# Mutating a nanobody against a Vibrio DUF1488 protein

The target was a DUF1488 domain-containing protein from an unclassified Vibrio.

Target sequence: MNQAILFADIQDWNDELNIVEFYAQNAGTLIECSISKQKLAAISGVREINSSNAVNIFLQYRFDIEEIAEDMIEDEQFNHLDQIQIR

Starting nanobody (numbered sequentially, like the target): EVQLVESGGGLVQPGGSLRLSCAASDYISDKTFMGWYRQAPGKGREFVAAITAKGQSIYADSVKGRFTISRDNSKNTVYLQMNSLRAEDTAVYYCAARNPSRRGGRYWGQGTQVTVSS

Co-folded model of the target and the binder:
Amino acid sequence: MNQAILFADIQDWNDELNIVEFYAQNAGTLIECSISKQKLAAISGVREINSSNAVNIFLQYRFDIEEIAEDMIEDEQFNHLDQIQIR
Amino acid sequence: EVQLVESGGGLVQPGGSLRLSCAASDYISDKTFMGWYRQAPGKGREFVAAITAKGQSIYADSVKGRFTISRDNSKNTVYLQMNSLRAEDTAVYYCAARNPSRRGGRYWGQGTQVTVSS
């Protein structure tokens, strides 16, 4: 009844995978989430996403990105590693 | 191949404290997500606490304010300081880590028993 999807205030750029990593908690479970460089570029309209700007751009669109992740969690769109990957 | 070894479990009275340690046998990237899960008898494994490579901590609501996770990257070791222990904290505590260089699953330790009883 009081179960909400809660996002941690942590965003990390992963240079090896070109993703922004972020985290959600739901019903006693920690959910690892990510958004690809390509999808972040598409949402923001920024052509060049890199280590110097990725987290700032994520934060500008944080509400939209977290809403996508919430929808995917509710639709059970986990990959085989129980992760939410926005691509 | 990485092995995770937990230590510091035991029997403690309610209100007491324990400190768990989790040492990795081989190097784990400083970008590795590490954490603690626990499993009580008859229940599924549940999240307790995690720490990011940059030292940011995430806690389950049930332990927030009582448990503290920390990491010593130079020693490949994660700690869980457990204060104000309650009977419902009784469980086997497992250390977990994810290897970011391979998109494989988490590495798990063998677990250490924590029992909170009078």
């Amino acid at each position: 009844m009081n179960q909400a999807i809660l996002f941690a205030d942590i965003q990390d750029w992963n240079d090896e995978l070109n993703i922004v990593e972020f985290y959600a908690q739901n019903a006693g479970t920690l959910i690892e989430c990510s958004i690809s460089k390509q999808k972040l570029a598409a949402i923001s309209g920024v052509r060049e996403i890199n280590s110097s700007n990725a987290v700032n751009i994520f934060l500008q669109y944080r509400f939209d990105i977290e809403e996508i992740a919430e929808d995917m969690i509710e639709d059970e769109q986990f990959n085989h590693l129980d992760q939410i990957q926005i691509r | 191949e990485v092995q995770l070894v937990e230590s510091g479990g035991g029997l403690v009275q309610p209100g007491g404290s324990l400190r768990l340690s989790c040492a990795a046998s081989d190097y784990i990237s400083d970008k590795t997500f590490m954490g603690w899960y626990r499993q009580a008898p008859g229940k599924g494994r549940e999240f307790v606490a995690a720490i990011t490579a940059k030292g940011q901590s995430i806690y389950a609501d049930s332990v927030k304010g009582r448990f503290t996770i920390s990491r010593d990257n130079s020693k490949n070791t994660v700690y869980l300081q457990m204060n104000s222990l309650r009977a419902e904290d009784t469980a086997v505590y497992y250390c977990a880590a994810r290897n970011p260089s391979r998109r494989g699953g988490r590495y798990w330790g063998q677990g250490t028993q924590v029992t909170v009883s009078s």

All structures and binding outcomes here come from computation, and none was checked by experiment.

## Q56G

This mutant was predicted to bind more strongly than the starting design. In the binder's CDR2, Q56 had rested against I10, a hydrophobic loop residue of the target, whereas glycine only grazed it. Less contact does not by itself explain a gain. Possibly the polar glutamine was a poor neighbour for isoleucine, or glycine let the CDR2 backbone settle more comfortably. Q56G was carried forward.

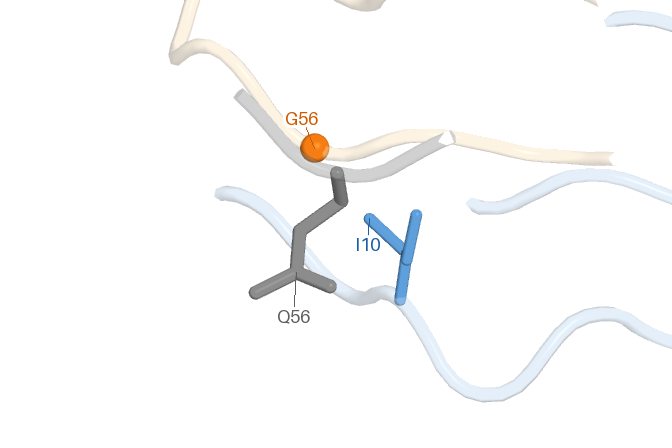
Q56G beside target I10, with the old side chain in gray, the new one in orange and target residues in blue. Here and below, any dashes link polar atoms that lie close in one sampled model; some don't hold up in repeat predictions, and the text doesn't count them.

## R98S/R106N

R98S/R106N made predicted binding far weaker than for the best design so far. Both positions are in the binder's CDR3. R98 had packed against target E32 and formed a salt bridge with it, while R106 only brushed target L30 and E32. The mutant could not be placed reliably on the target. Removing two positive charges near a glutamate may have contributed, but this mutant could not separate the two mutations. The pair was dropped.

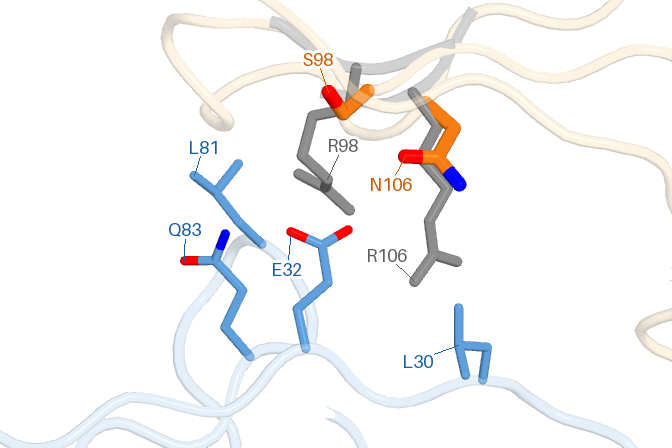
R98S/R106N laid onto the earlier design's pose, with target L30, E32, L81 and Q83.

## I58F

Compared with the best design so far, the binder carrying I58F showed a large loss of predicted affinity. I58, in CDR2, had nestled against target A8, I10, Y23 and L30, a largely hydrophobic patch. With phenylalanine, no dependable binding pose emerged. The replacement was hydrophobic too, so shape was the likely problem: a broad, rigid ring may not fit where a branched aliphatic side chain did. I58 stayed.

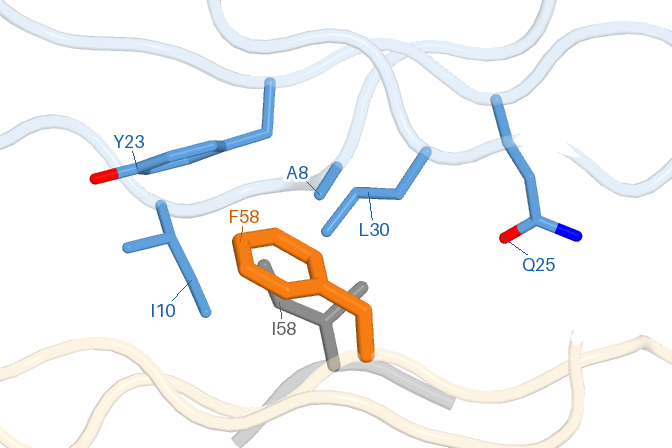
I58F among target A8, I10, Y23, Q25 and L30.

## Y59W

For the binder carrying Y59W, the modelled association was less favorable than for the best design so far. This CDR2 residue hydrogen-bonded to target Q25 through its own backbone, and tryptophan kept that bond. Since the contact was unchanged, it offers no explanation for the loss. Tyrosine was retained.

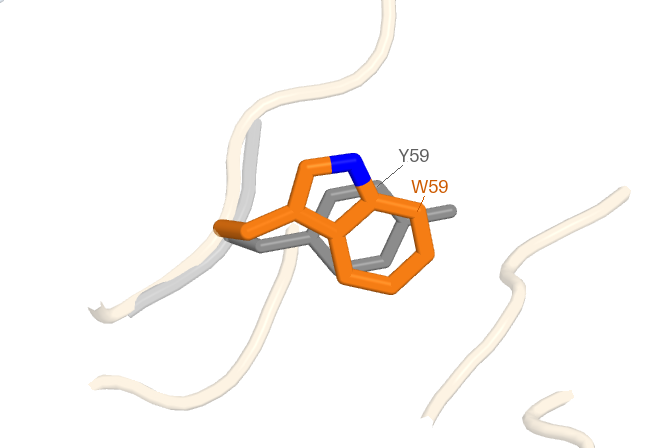
Y59W, with no target residue close enough to be drawn.

## Y59N

With Y59N in place, predicted binding was weaker than for the best design so far. The backbone hydrogen bond to target Q25 again survived, now with a small polar residue in place of the ring. Excess bulk therefore could not account for both this result and Y59W. The mutation was discarded.

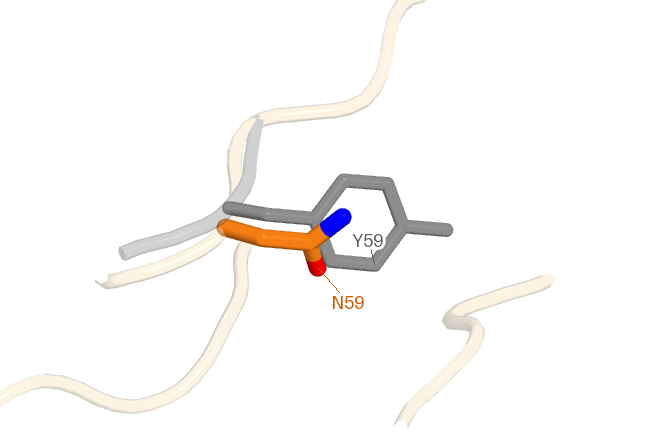
Y59N, with no part of the target near enough to appear.

## I58A

Predicted binding suffered badly with I58A. Alanine has only a methyl group to offer where the binder's isoleucine had reached target A8, I10, Y23 and L30, and the mutant had no convincing pose. Together with I58F, this suggested a closely fitted site, which a larger residue crowds and a smaller one leaves unfilled. I58 was kept.

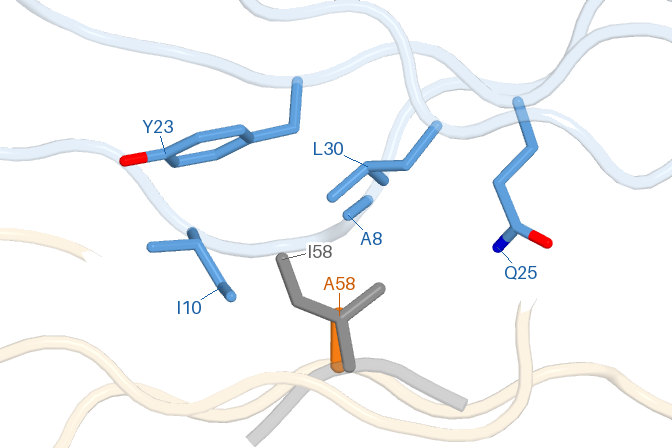
I58A facing target A8, I10, Y23, Q25 and L30.

## R106N

On its own, R106N gave a binder predicted to bind more weakly than the best design so far. The CDR3 arginine had made only glancing contact with target L30 and E32, and asparagine made no lasting contact at all. R106 had formed a salt bridge with E32 in the starting design, so its charge may have helped even when loosely positioned. The loss was smaller than with R98S/R106N, implying that R98S added to the damage in that pair. R106 stayed.

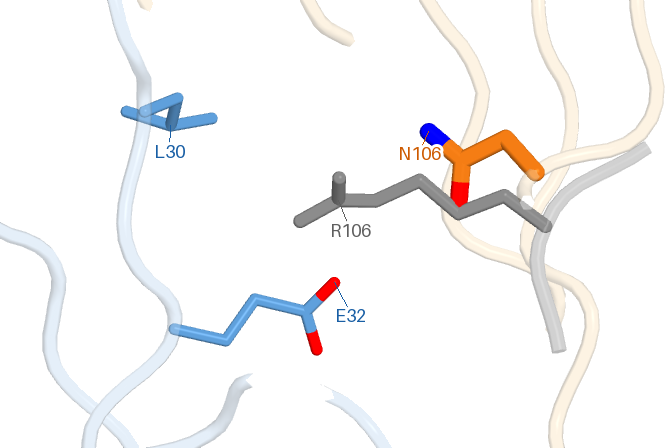
R106N near target L30 and E32.

## A50V

A50V made modelled binding weaker than for the best design so far. The CDR2 alanine had just reached target L30, and valine packed properly against it. That looks attractive on paper, but binder F33, F47 and I58 already gathered around this leucine. The two extra methyl groups may have crowded those neighbours, so that the added contact cost more than it returned. Alanine was retained.

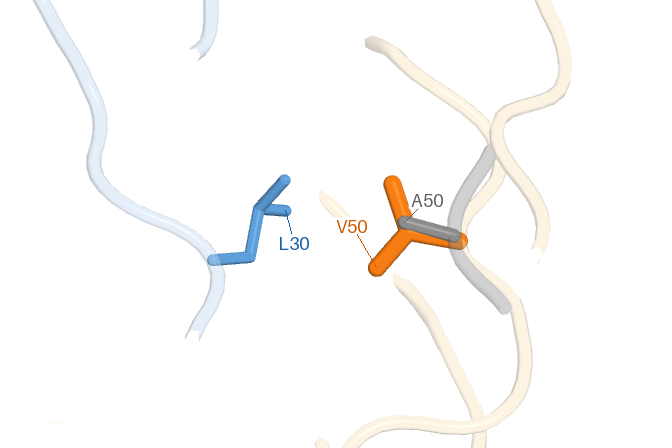
A50V next to target L30.

## Y59S

Relative to the best design so far, the binder carrying Y59S lost predicted affinity. Serine preserved the backbone hydrogen bond to target Q25, just as tryptophan and asparagine had. With large and small replacements all faring worse, my guess is that tyrosine supports the nanobody's own local structure, although the target contacts cannot show this. Y59 remained.

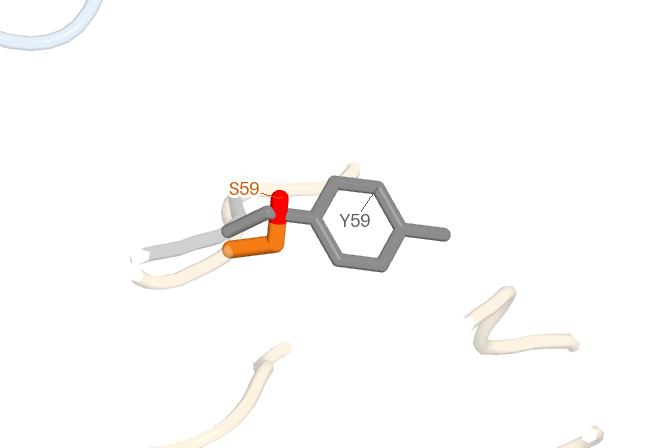
Y59S, with no target residue within drawing range.

## T52Y

For the binder carrying T52Y, the predicted association was strongly disfavored relative to the best design so far. T52, in CDR2, had sat against target I10 and Y23, two of the residues also touched by binder I58. The tyrosine mutant found no reliable placement. A long aromatic side chain probably could not be accommodated in the space used by a compact threonine, and the mutation was dropped.

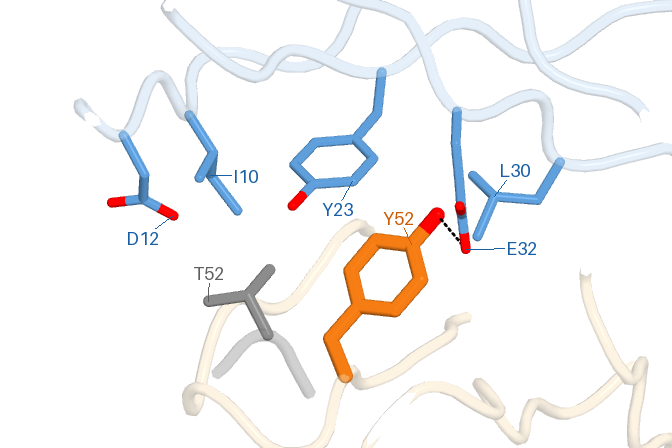
T52Y with target I10, D12, Y23, L30 and E32.

## T52N

With T52N in place, computed binding was much weaker than for the best design so far. Again there was no trustworthy pose to replace the packing of binder T52 against target I10 and Y23. Asparagine is close to threonine in size, so bulk alone could not explain both results. Both replacements lack threonine's beta branch and methyl group, which plausibly suit this nonpolar surface. T52 stayed.

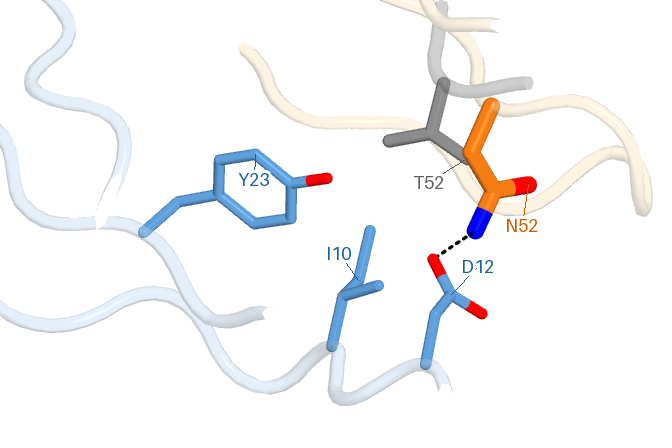
T52N with target I10, D12 and Y23.

## K54I

Predicted binding suffered with K54I. The CDR2 lysine had lain against target D12 and hydrogen-bonded to the backbone of target W13. Isoleucine still packed against D12, but its side chain cannot form hydrogen bonds. Putting a purely hydrophobic group beside an aspartate, while giving up a polar contact, was the likely cost. Lysine was kept.

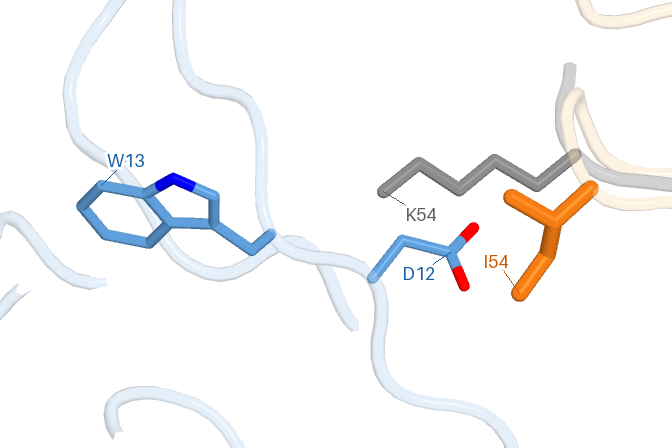
K54I beside target D12 and W13.

## S101E

The S101E mutant was predicted to bind about as strongly as the best design so far. Neither serine nor glutamate at this CDR3 position made sustained contact with the target. The added negative charge presumably sat too far from the interface to matter, and it was not carried forward.

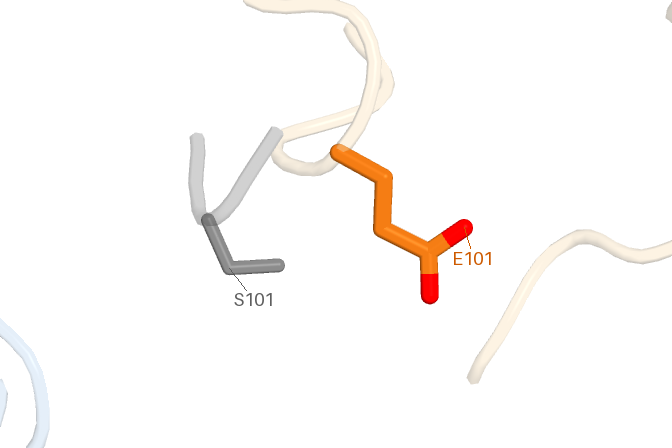
S101E with the old binder laid onto the new pose, and no target residue close enough to be drawn.

## A53R

A53R made predicted binding stronger than for the best design so far. The CDR2 alanine had no consistent contact with the target. Arginine reached three of the target's strand residues, forming a salt bridge with E21, packing against N14 and hydrogen-bonding to the backbone of W13. Its length and its positively charged, hydrogen-bond-donating tip seem well matched to this polar, acidic area. A53R joined Q56G in the best design so far.

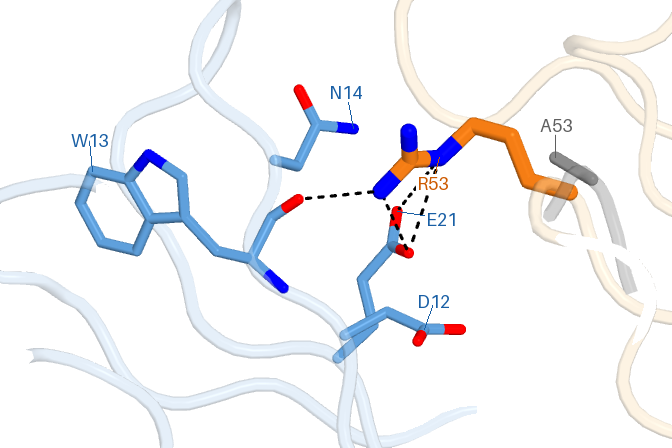
A53R with target D12, W13, N14 and E21.

## F33L

Compared with the best design so far, the binder carrying F33L gained predicted affinity. In CDR1, F33 had packed against target Y23 and L30. Leucine held both contacts and also touched target E32. A smaller, more flexible hydrophobic side chain may have fitted this surface better than the flat ring did. F33L was carried forward alongside A53R and Q56G.

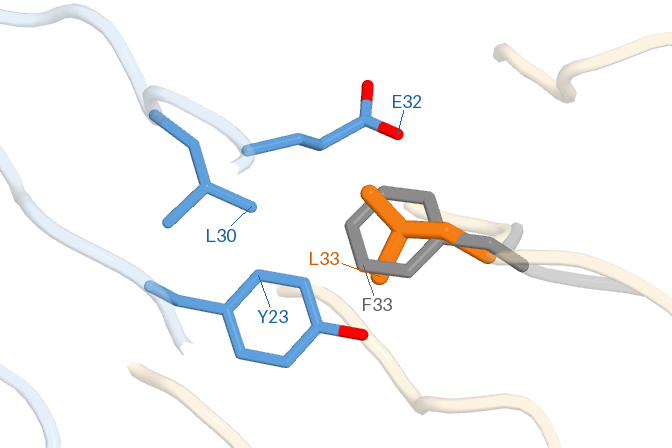
F33L against target Y23, L30 and E32.

## R103T

For the binder carrying R103T, the modelled association was on par with the best design so far. This CDR3 arginine had only skimmed L81, in a loop of the target, and threonine had no persistent contact. Neither that marginal touch nor the positive charge appeared to contribute much here. The mutation was not adopted.

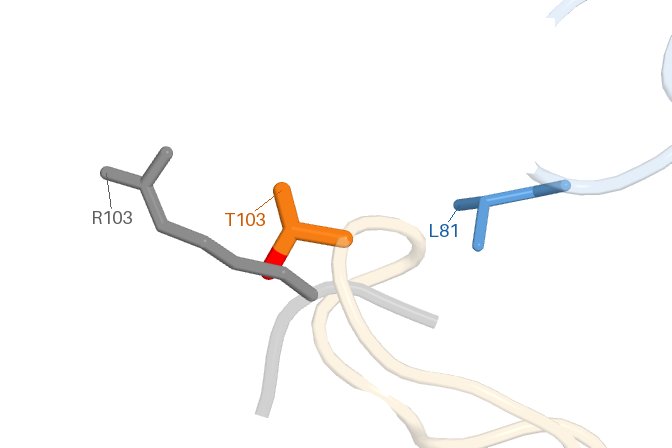
R103T near target L81.

## R98T/N99S

With R98T/N99S in place, predicted binding was stronger than for the best design so far. In CDR3, R98 had packed against target E32 and L81, with a salt bridge to E32 and a hydrogen bond to the L81 backbone. T98 replaced all of this with a hydrogen bond to E32. Binder N99 had made no steady contact, while S99 lightly touched L81. Elsewhere, target E32 lost its packing with binder L33 and a salt bridge with binder R106, which had been present again in the preceding design.

The contacts do not readily explain the gain, though shorter side chains may have let CDR3 sit with less strain. Neither mutation was tried alone, so neither can take the credit. Salt bridges to E32 were evidently dispensable in this setting, so the earlier R98S/R106N result cannot be read as a strict need for arginine at 98. Both mutations were kept.

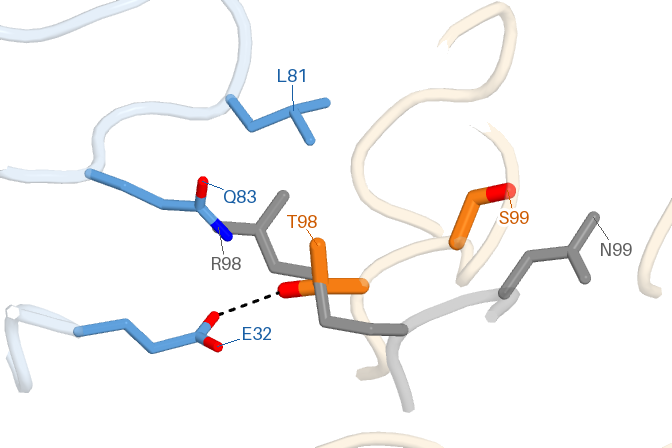
R98T/N99S with target E32, L81 and Q83.

## K54T

Predicted binding was essentially unaffected by K54T. Threonine gave up the binder lysine's hydrogen bond to the backbone of target W13, but formed one with target D12 and still packed against it. Set beside K54I, this suggested that hydrogen bonding mattered more here than positive charge, although the two mutants were made in different backgrounds. With nothing gained, K54 stayed.

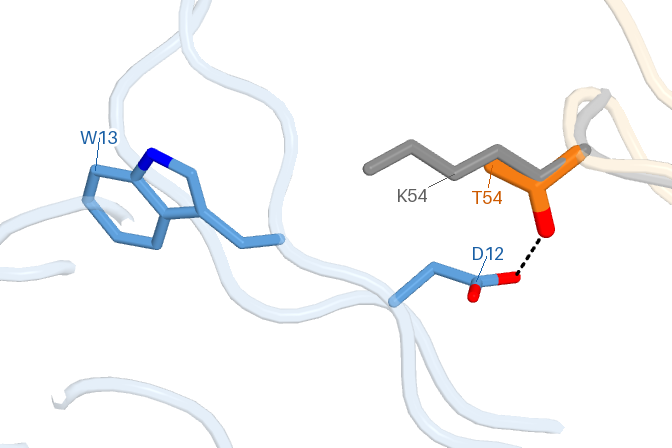
K54T beside target D12 and W13.

## The final design and what this target wants

The best design overall carried F33L/A53R/Q56G/R98T/N99S. It had a confidently modelled interface and was predicted to bind far better than the starting nanobody.

Final sequence: EVQLVESGGGLVQPGGSLRLSCAASDYISDKTLMGWYRQAPGKGREFVAAITRKGGSIYADSVKGRFTISRDNSKNTVYLQMNSLRAEDTAVYYCAATSPSRRGGRYWGQGTQVTVSS

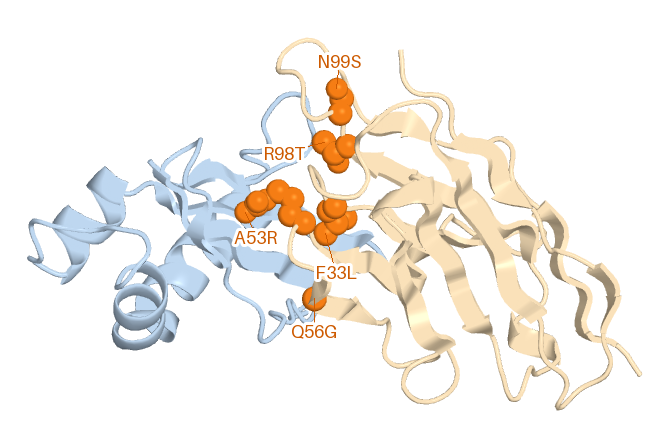
The whole final complex, with the target in pale blue, the binder in pale orange and side chains that differ from the start as orange spheres.

The predictions favor a closely fitted cover over target A8, I10, Y23 and L30. On the binder, that means isoleucine at 58, threonine at 52, leucine over phenylalanine at 33, and a small alanine at 50. Glycine was preferred to glutamine at 56, beside target I10.

Framework residues also took part, although they were never varied. Binder F47 packed against target Q25, T29 and L30 and shared a backbone-to-backbone hydrogen bond with target G28, while binder Y37 hydrogen-bonded to the backbone of target L30. In CDR2, binder Y59 bonded to target Q25 through its backbone, and tyrosine outperformed every replacement tried.

Around this core, the predictions favor polar partners for the target's acidic residues: arginine at 53 for E21, a hydrogen-bonding lysine or threonine at 54 for D12 and its surroundings, and threonine at 98 for E32, tested only together with serine at 99. Binder positions 101 and 103 each tolerated the one change tried.

Above all, the predictions argue against changing the size or shape of binder residues 52 and 58. They also disfavor valine at 50, a purely hydrophobic side chain at 54, and replacing R106 with asparagine, especially together with R98S.